Tuning a nanobody against an archaeal GRAM domain

The target is a GRAM domain-containing protein from a Thermoplasmata archaeon: MDEFVLWEGKANLKMGIVKIAGELTITNKKLSFKSLSKEIEIKMRDIIRVEIVKKIIKRIKIETANQQYLFFVPRPENVFSLIKNFAGKKEGL

The starting binder is a nanobody of 125 residues: QVQLVESGGGSVQAGGSLRLSCAASGYTSSIKTVGWFRQAPGKEREGVAALGTGGGSTYYADSVKGRFTVSLDNAKNTVYLQMNSLKPEDTALYYCAAVNYEIVRILPPGAYLYWGQGTQVTVSA

Predicted starting complex, target first:
């Protein structure tokens, strides 16, 4: 299946106590986060778990075998749903 | 979970109009976007129009802008595609599809979870 953009917009990536502002692009194959100082790519097939962490400000937690990522995005339930539809899937599924 | 049934297809002369319906049943509260697709013989299925069920957002392929209008009747769980000024090039099998998130653009078929069976539209010269 060819790659296509599902969603893109501003997001913050939480690293420890700091948040890094950047642009998040989500395709059927990956998440790409780009800021002035960081570029991160997370393949959908590498995602083990995606969940909304429900604190005062909701955030999306993405877990791979090696790392966890926390993203603050607008309308987190919507972004969660589109990621959930593709997370963990191999080509052909 | 979610079932979609299209209706309203048929044959018309060029310049005519048809209204397609996509009736949804099952867990319809999960549906956030309904899209219309079409597939002509020998061609790939393509996005035609889409509507966000939360109100206000509609999207159209350039080839149908100004001629097609998508709308929602929440009380009937039905999405409509009003097709005006039909051309022979609009001849295709038309499908509705649904997904559990709001879109920001027309997306390819792979973005959608639920599909109807299709309804045929034939436009004669």
């Amino acid at each position: 299946m060819d790659e296509f953009v599902l969603w893109e917009g501003k997001a913050n990536l939480k690293m420890g106590i700091v948040k890094i502002a950047g642009e998040l692009t989500i395709t059927n194959k990956k998440l790409s986060f780009k800021s002035l100082s960081k570029e991160i790519e997370i393949k959908m097939r590498d995602i083990i778990r995606v969940e909304i962490v429900k604190k005062i400000i909701k955030r999306i937690k993405i877990e791979t075998a090696n790392q966890q990522y926390l993203f603050f995005v607008p309308r987190p339930e919507n972004v969660f749903s589109l990621i959930k539809n593709f997370a963990g899937k191999k080509e052909g599924l | 979970q979610v079932q979609l049934v299209e209706s309203g297809g048929g044959s018309v002369q060029a310049g005519g109009s048809l209204r397609l319906s996509c009736a949804a049943s099952g867990y319809t509260s999960s549906i956030k976007t309904v899209g219309w697709f079409r597939q002509a013989p020998g061609k790939e299925r393509e996005g035609v129009a889409a509507l966000g069920t939360g109100g206000g957002s509609t999207y159209y392929a350039d080839s149908v802008k100004g001629r097609f209008t998508v709308s929602l009747d929440n009380a009937k769980n039905t999405v409509y595609l009003q097709m005006n000024s039909l051309k022979p090039e609009d001849t295709a099998l038309y499908y509705c599809a649904a997904v559990n998130y709001e879109i920001v653009r027309i997306l390819p078929p792979g973005a959608y979870l639920y599909w109807g069976q299709g309804t045929q539209v034939t436009v004669s010269a």

The site combines a target strand (Leu6, Trp7, Glu8), a helical face (Asn78, Ser81, Leu82, Asn85, Phe86) and nearby loop residues (Met1, Asp2, Phe4, Val5, Asn28, Arg75). Numbering runs sequentially along each chain rather than by an antibody scheme. Every structure and effect described here is computed by a model, and none is measured.

The nanobody starts out engaging through its CDR3 loop. Its Glu102 and Arg105 form salt bridges with the target's Arg75 and Glu8, and hydrogen bonds link binder Asn100 to target Asn85 and Glu102 to target Asn78. Each round makes substitutions in the current lead, the best binder so far, and is compared with it.

Round 1. What happens with Y101F, V104S and L113Q, all in CDR3?

Prediction: Computed binding is about the same, so the starting design stays. Tyr101 lies against the target's Ser81 and Leu82, and Phe101, lacking the hydroxyl, keeps both and adds Leu6. However, Ser104 gives up valine's faint contact with target Leu6, and Gln113 only grazes target Asn85, where leucine rested. Small gains and losses may cancel.

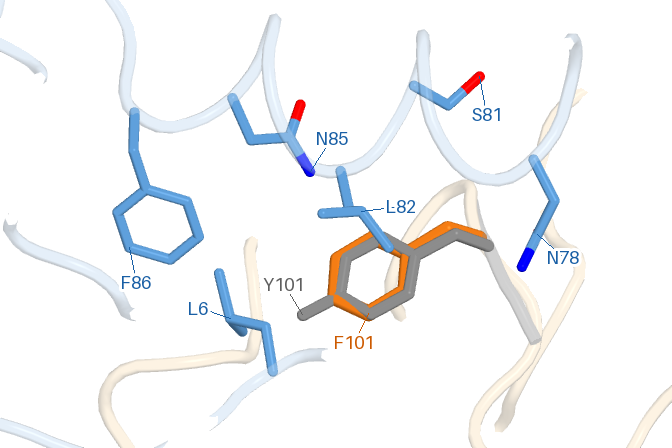
Y101F among target Leu6, Ser81 and Leu82, with the old side chain gray, the new one orange and target residues blue. Throughout, dashed lines are the polar contacts of just the one model drawn; only those that persist from model to model count as bonds in the text.

Round 2. How does Y101F fare when paired with V104T?

Prediction: The pair is predicted to improve binding and becomes the current lead. Phe101 sits against the target's Leu82, a natural partner for a nonpolar ring, while position 104 trades a slight touch of target Leu6 for one of Arg75. Since Y101F also appears in round 1, the difference may lie in threonine's branched shape or in keeping the binder's Leu113.

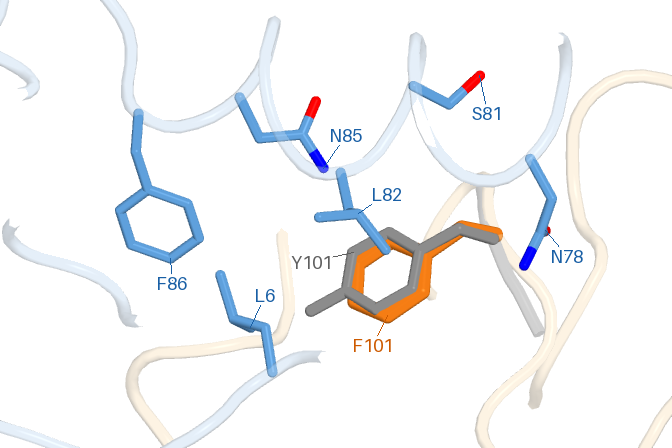
Y101F beside target Leu6, Ser81, Leu82 and Phe86.

Round 3. What do F101N, T104F and P108M do to CDR3?

Prediction: The variant ranks far worse, and the model cannot place it reliably on the target. The ring that met target Leu82 becomes a small polar group, the proline against target Phe4 becomes flexible, and position 104 gains bulk. Any of these could be responsible.

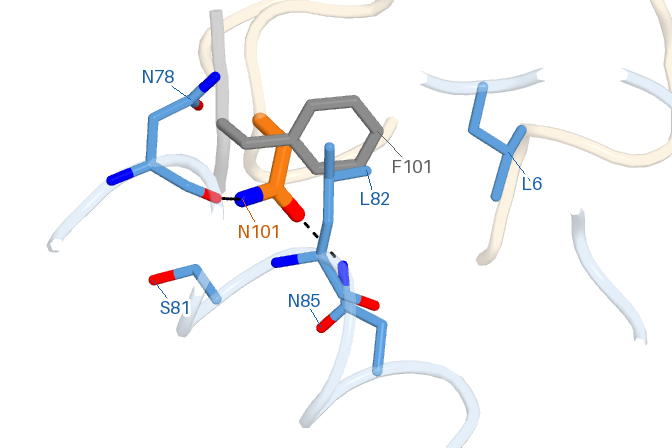
F101N with target Leu6, Asn78, Ser81, Leu82 and Asn85.

Round 4. What is the effect of N100K with P108S?

Prediction: Predicted affinity decreases sharply, leaving no dependable pose. In the lead, Asn100 hydrogen-bonds to the target's Asn85 and Pro108 rests on its Phe4. Lysine is long and charged, and serine lacks proline's rigid nonpolar ring, so both contacts are plausibly at risk.

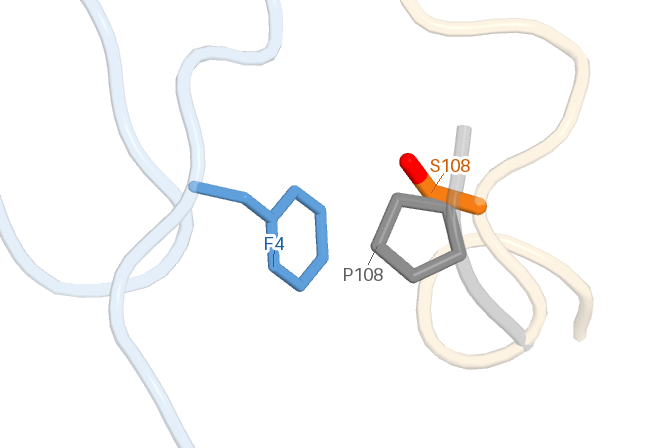
P108S near target Phe4, with the variant overlaid on the earlier design's pose.

Round 5. How do G110W, A111W and L113S, late in CDR3, compare?

Prediction: Computed binding goes down steeply, and the complex is uncertain. In the lead, Gly110 skims the target's Met1, Phe4 and Phe86, Ala111 meets Phe4, and Leu113 meets Asn85. Adjacent tryptophans may crowd this space, though the shortened side chain at 113 could also matter.

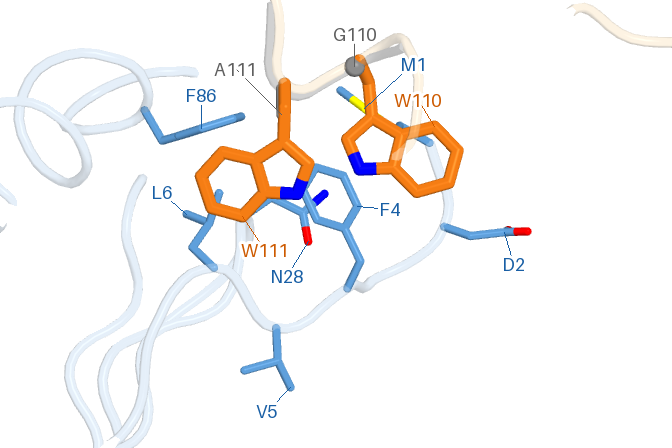
A111W and G110W near target Met1, Phe4 and Phe86, overlaid on the earlier design's pose.

Round 6. What follows from N100D and F101L?

Prediction: These are predicted to impair binding severely, with no trustworthy placement. Aspartate keeps the shape of Asn100 but adds a charge and cannot donate a hydrogen bond to target Asn85. Leucine stays nonpolar but offers target Leu82 no flat ring. At least one of these modest-looking changes seems costly.

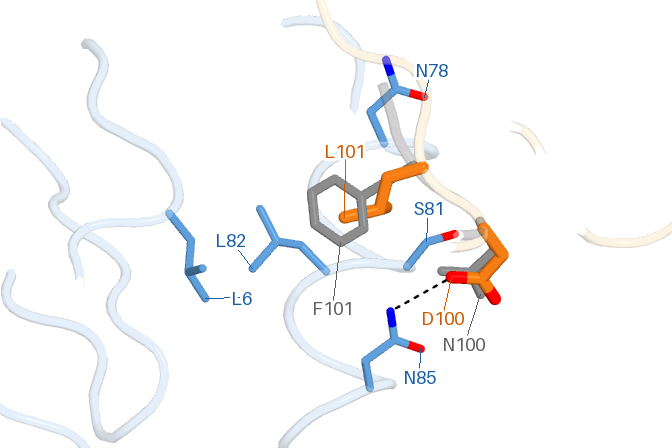
F101L and N100D facing target Ser81, Leu82 and Asn85.

Round 7. What does I106F, in the middle of CDR3, do on its own?

Prediction: It ranks better and takes over as the current lead. Neither isoleucine nor phenylalanine holds a steady contact with the target, so the interface does not explain the gain. An effect on the loop's own shape is one possibility.

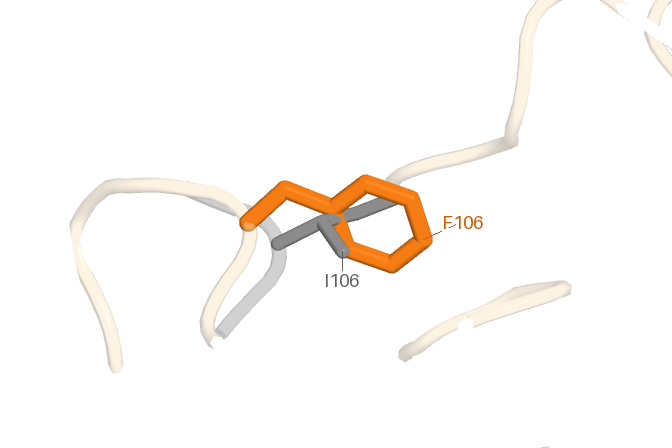
I106F, with no target residue close enough to draw.

Round 8. How does N100K behave alongside G110D?

Prediction: The combination is predicted to diminish binding greatly. Lys100 loses the hydrogen bond to target Asn85 and only brushes Ser81. Asp110 presses on the target's Met1 and Phe4, which glycine merely skimmed, and the binder's Phe101 gains target Asn85 and Phe86. The lost bond and a charge beside nonpolar side chains may outweigh the added contact.

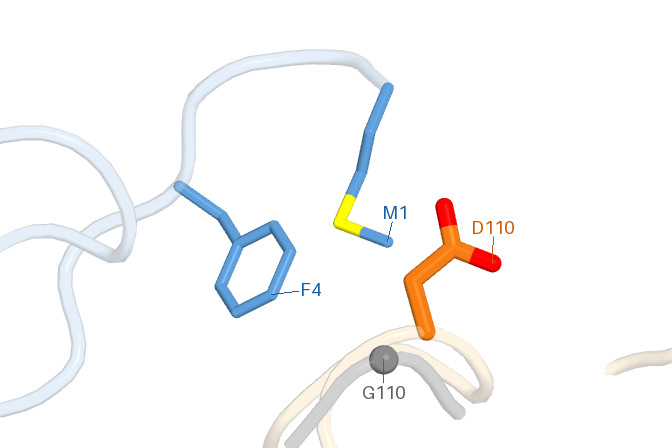
G110D next to target Met1 and Phe4.

Round 9. And what about G110W by itself?

Prediction: Predicted affinity decreases by a wide margin. Trp110 spreads across the target's Met1, Phe4, Leu6, Asn28 and Phe86, far beyond glycine's reach, and the binder's Leu107 replaces Ala111 as a partner of Phe4. The contacts look attractive and do not explain the drop. Perhaps this version of the loop accommodates the ring poorly.

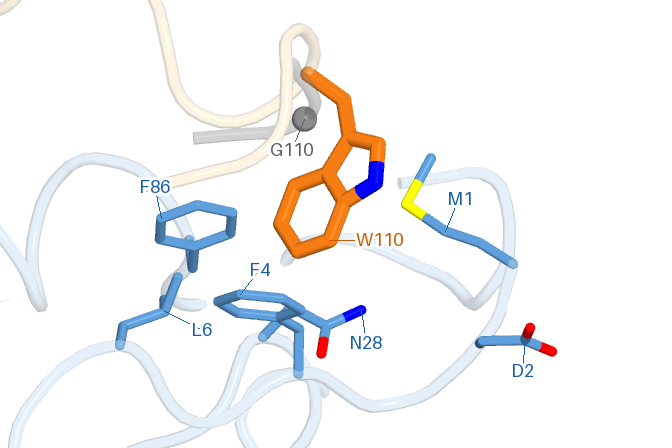
G110W among target Met1, Phe4, Leu6, Asn28 and Phe86.

Round 10. What does the single substitution L107P do?

Prediction: It ranks far worse, and the model settles on no convincing complex. Leu107 lies against the target's Leu6. Proline shortens that side chain and restricts the backbone, which may not suit the loop as it stands.

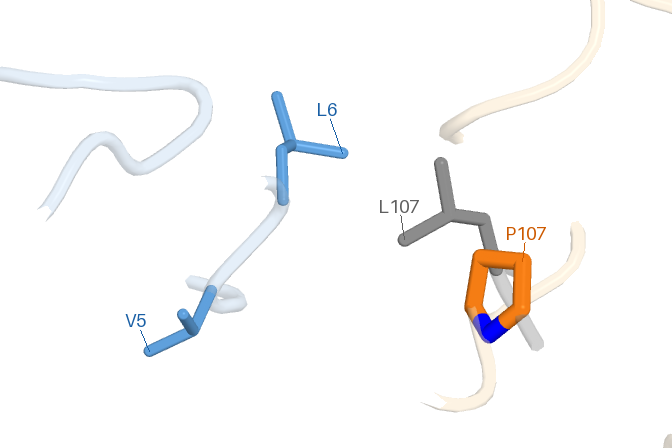
L107P beside target Val5 and Leu6.

Round 11. What happens when I103P, L107P and G110W come together?

Prediction: The trio is predicted to boost binding and becomes the current lead. Pro103 reaches the target's Leu6, where isoleucine had no steady contact. Pro107 keeps Leu6 and adds Phe4, and Trp110 covers the same patch as in round 9, again with binder Ala111 leaving Phe4.

The unchanged Thr104 now makes a backbone-to-backbone hydrogen bond with target Leu6, lies against Trp7 and hydrogen-bonds to the backbone of Glu8. The prolines may shape CDR3 to pair with the edge of the target strand. L107P and G110W each rank far worse alone, so their effect depends on context, and I103P is never tested separately.

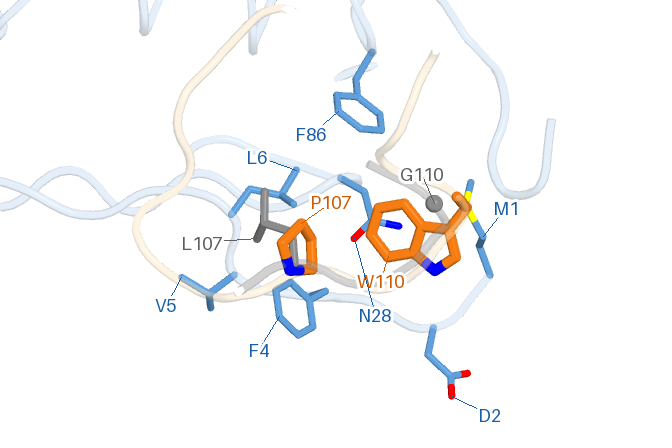
G110W and L107P against target Met1, Phe4, Leu6, Asn28 and Phe86.

Round 12. How does the lead respond to F101Y, R105A and W110A?

Prediction: Computed binding goes down a long way. Arg105 lay along the target's Phe4 and Val5 and formed the salt bridge with Glu8, whereas alanine just grazes Val5 and Leu6. Ala110 retains only a trace of contact with target Phe86, and binder Pro107 loses Phe4. Tyr101 keeps target Leu82 but exchanges Phe86 for Asn78 and Ser81. The two truncations seem the likelier causes, although neither is isolated.

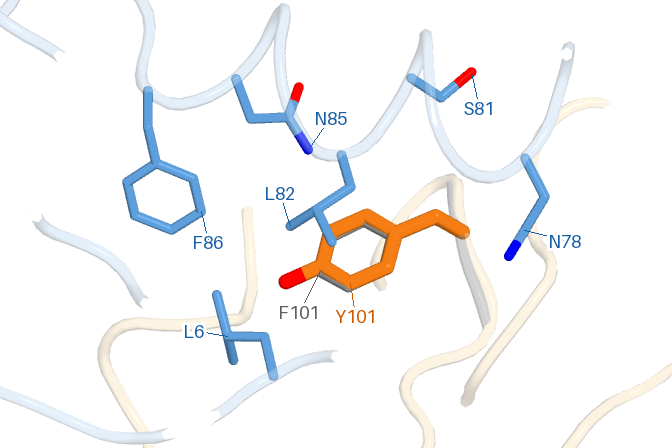
F101Y beside target Asn78, Ser81, Leu82 and Phe86.

Round 13. What does adding a hydroxyl through F106Y do?

Prediction: Predicted affinity is essentially unchanged, and the lead keeps Phe106. Either ring makes only glancing contact with the target's Phe4, so the hydroxyl probably has little to engage. The binder's Thr104 gains contact with target Glu8 without evident benefit.

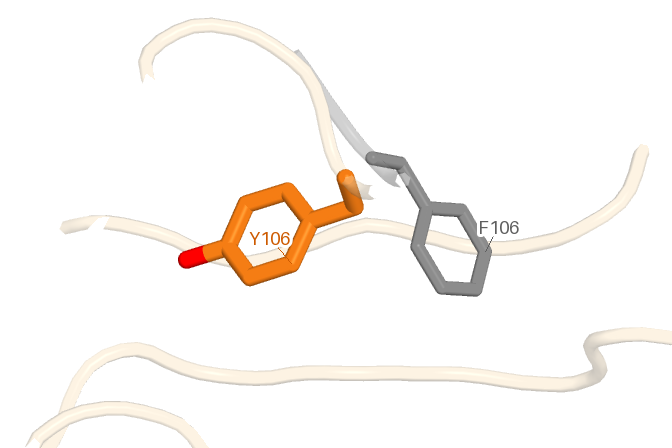
F106Y, with no target residue near enough to be shown.

Round 14. Where do N100Q, R105W and W110H leave the design?

Prediction: It ranks far worse, with no reliable binding mode. Glutamine lengthens the side chain that bonds to target Asn85, tryptophan removes the charge paired with target Glu8, and histidine offers a smaller, more polar ring to the patch around target Phe4. Their shares cannot be separated.

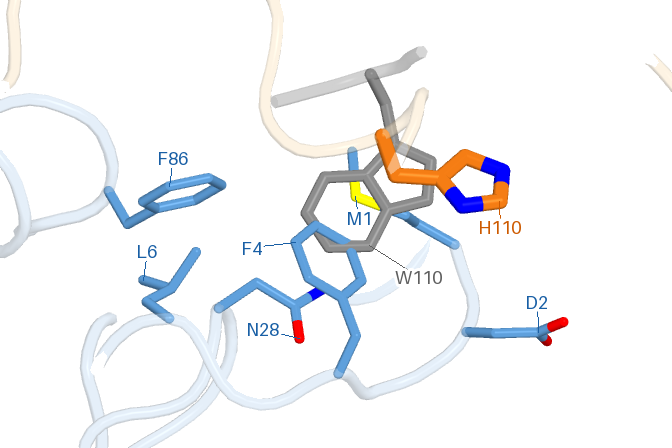
W110H near target Met1, Phe4, Leu6, Asn28 and Phe86.

Round 15. What comes of R105S, P107L and L113H?

Prediction: They are predicted to impair binding heavily, and the pose is unresolved. Serine cannot replace arginine's salt bridge to target Glu8. Restoring Leu107 removes the proline that meets target Phe4 and Leu6, possibly loosening the loop, while His113 replaces the leucine beside target Asn85.

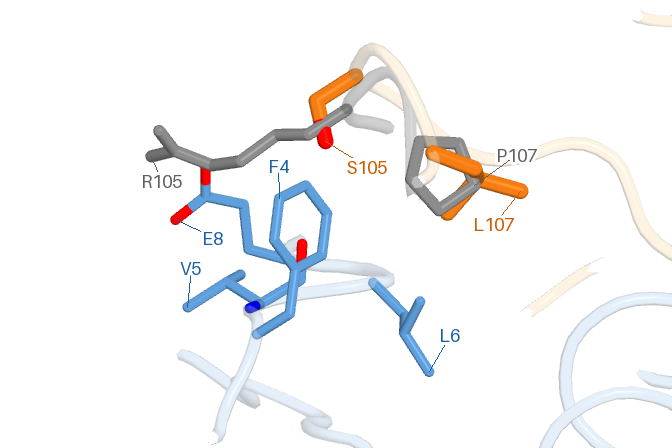
R105S and P107L along target Phe4, Val5, Leu6 and Glu8, superimposed on the earlier design's pose.

Round 16. What about R105E together with L113T?

Prediction: Predicted affinity decreases markedly, and no placement is credible. Glutamate puts a negative charge where arginine paired with the target's Glu8, so repulsion is a reasonable inference. Thr113 also shortens the side chain next to target Asn85 and may contribute.

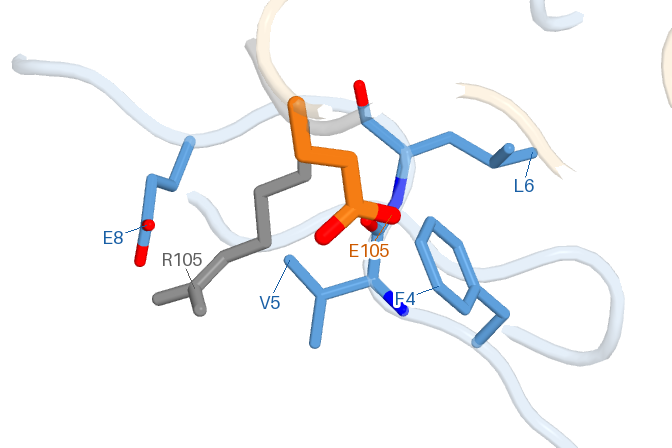
R105E near target Val5 and Glu8, laid over the earlier design's pose.

Round 17. What do T33S in CDR1 and G54S in CDR2 do?

Prediction: Computed binding goes up, making this the current lead. Position 33 has no steady target contact before or after. Ser54 lightly touches the target's Arg75, which glycine did not, and binder Phe101 gains target Leu6. These small shifts hint at a subtle reseating but do not clearly explain the gain.

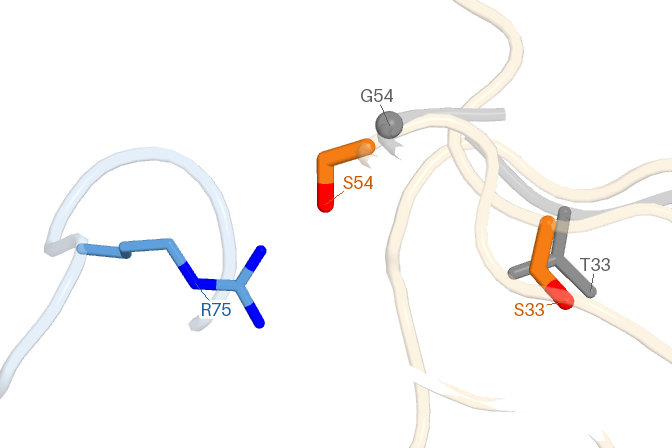
G54S and T33S, shown with target Arg75.

The best design overall carries T33S, G54S, Y101F, I103P, V104T, I106F, L107P and G110W. It ranks far better than the start, and its modelled interface is confident: QVQLVESGGGSVQAGGSLRLSCAASGYTSSIKSVGWFRQAPGKEREGVAALGTSGGSTYYADSVKGRFTVSLDNAKNTVYLQMNSLKPEDTALYYCAAVNFEPTRFPPPWAYLYWGQGTQVTVSA

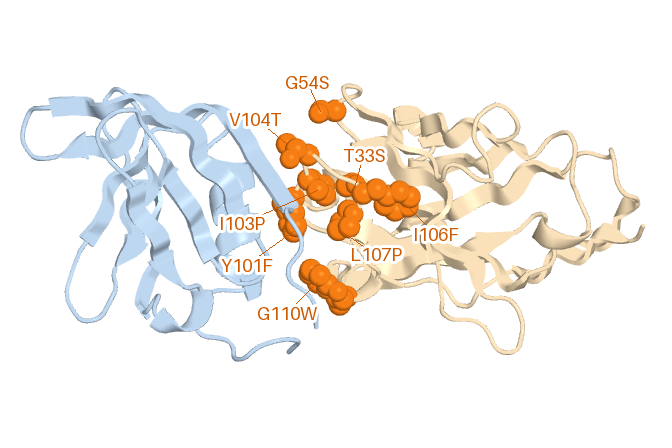
The final complex, with the target pale blue, the binder pale orange and side chains that differ from the start as orange spheres.

For this target, the predictions favor a CDR3 that follows the exposed strand and covers the nonpolar surface beside it. Binder Thr104 supplies hydrogen bonds to the backbone of target Leu6 and Glu8. Prolines at 107 and 108 meet target Phe4, an aromatic ring at 101 meets Leu82, and Trp110 spans Met1, Phe4, Leu6, Asn28 and Phe86. Pro107 and Trp110 are favored only as a set with Pro103.

The preferred polar anchors are binder Asn100 for target Asn85, Glu102 for Arg75 and Asn78, and Arg105 for Glu8, although Glu102 is never varied. Position 106 accepts phenylalanine or tyrosine. The predictions argue against replacing Asn100, Arg105 or Pro108, losing the ring at 101, or shrinking Trp110 once the loop accommodates it, though all of that evidence comes from combined substitutions.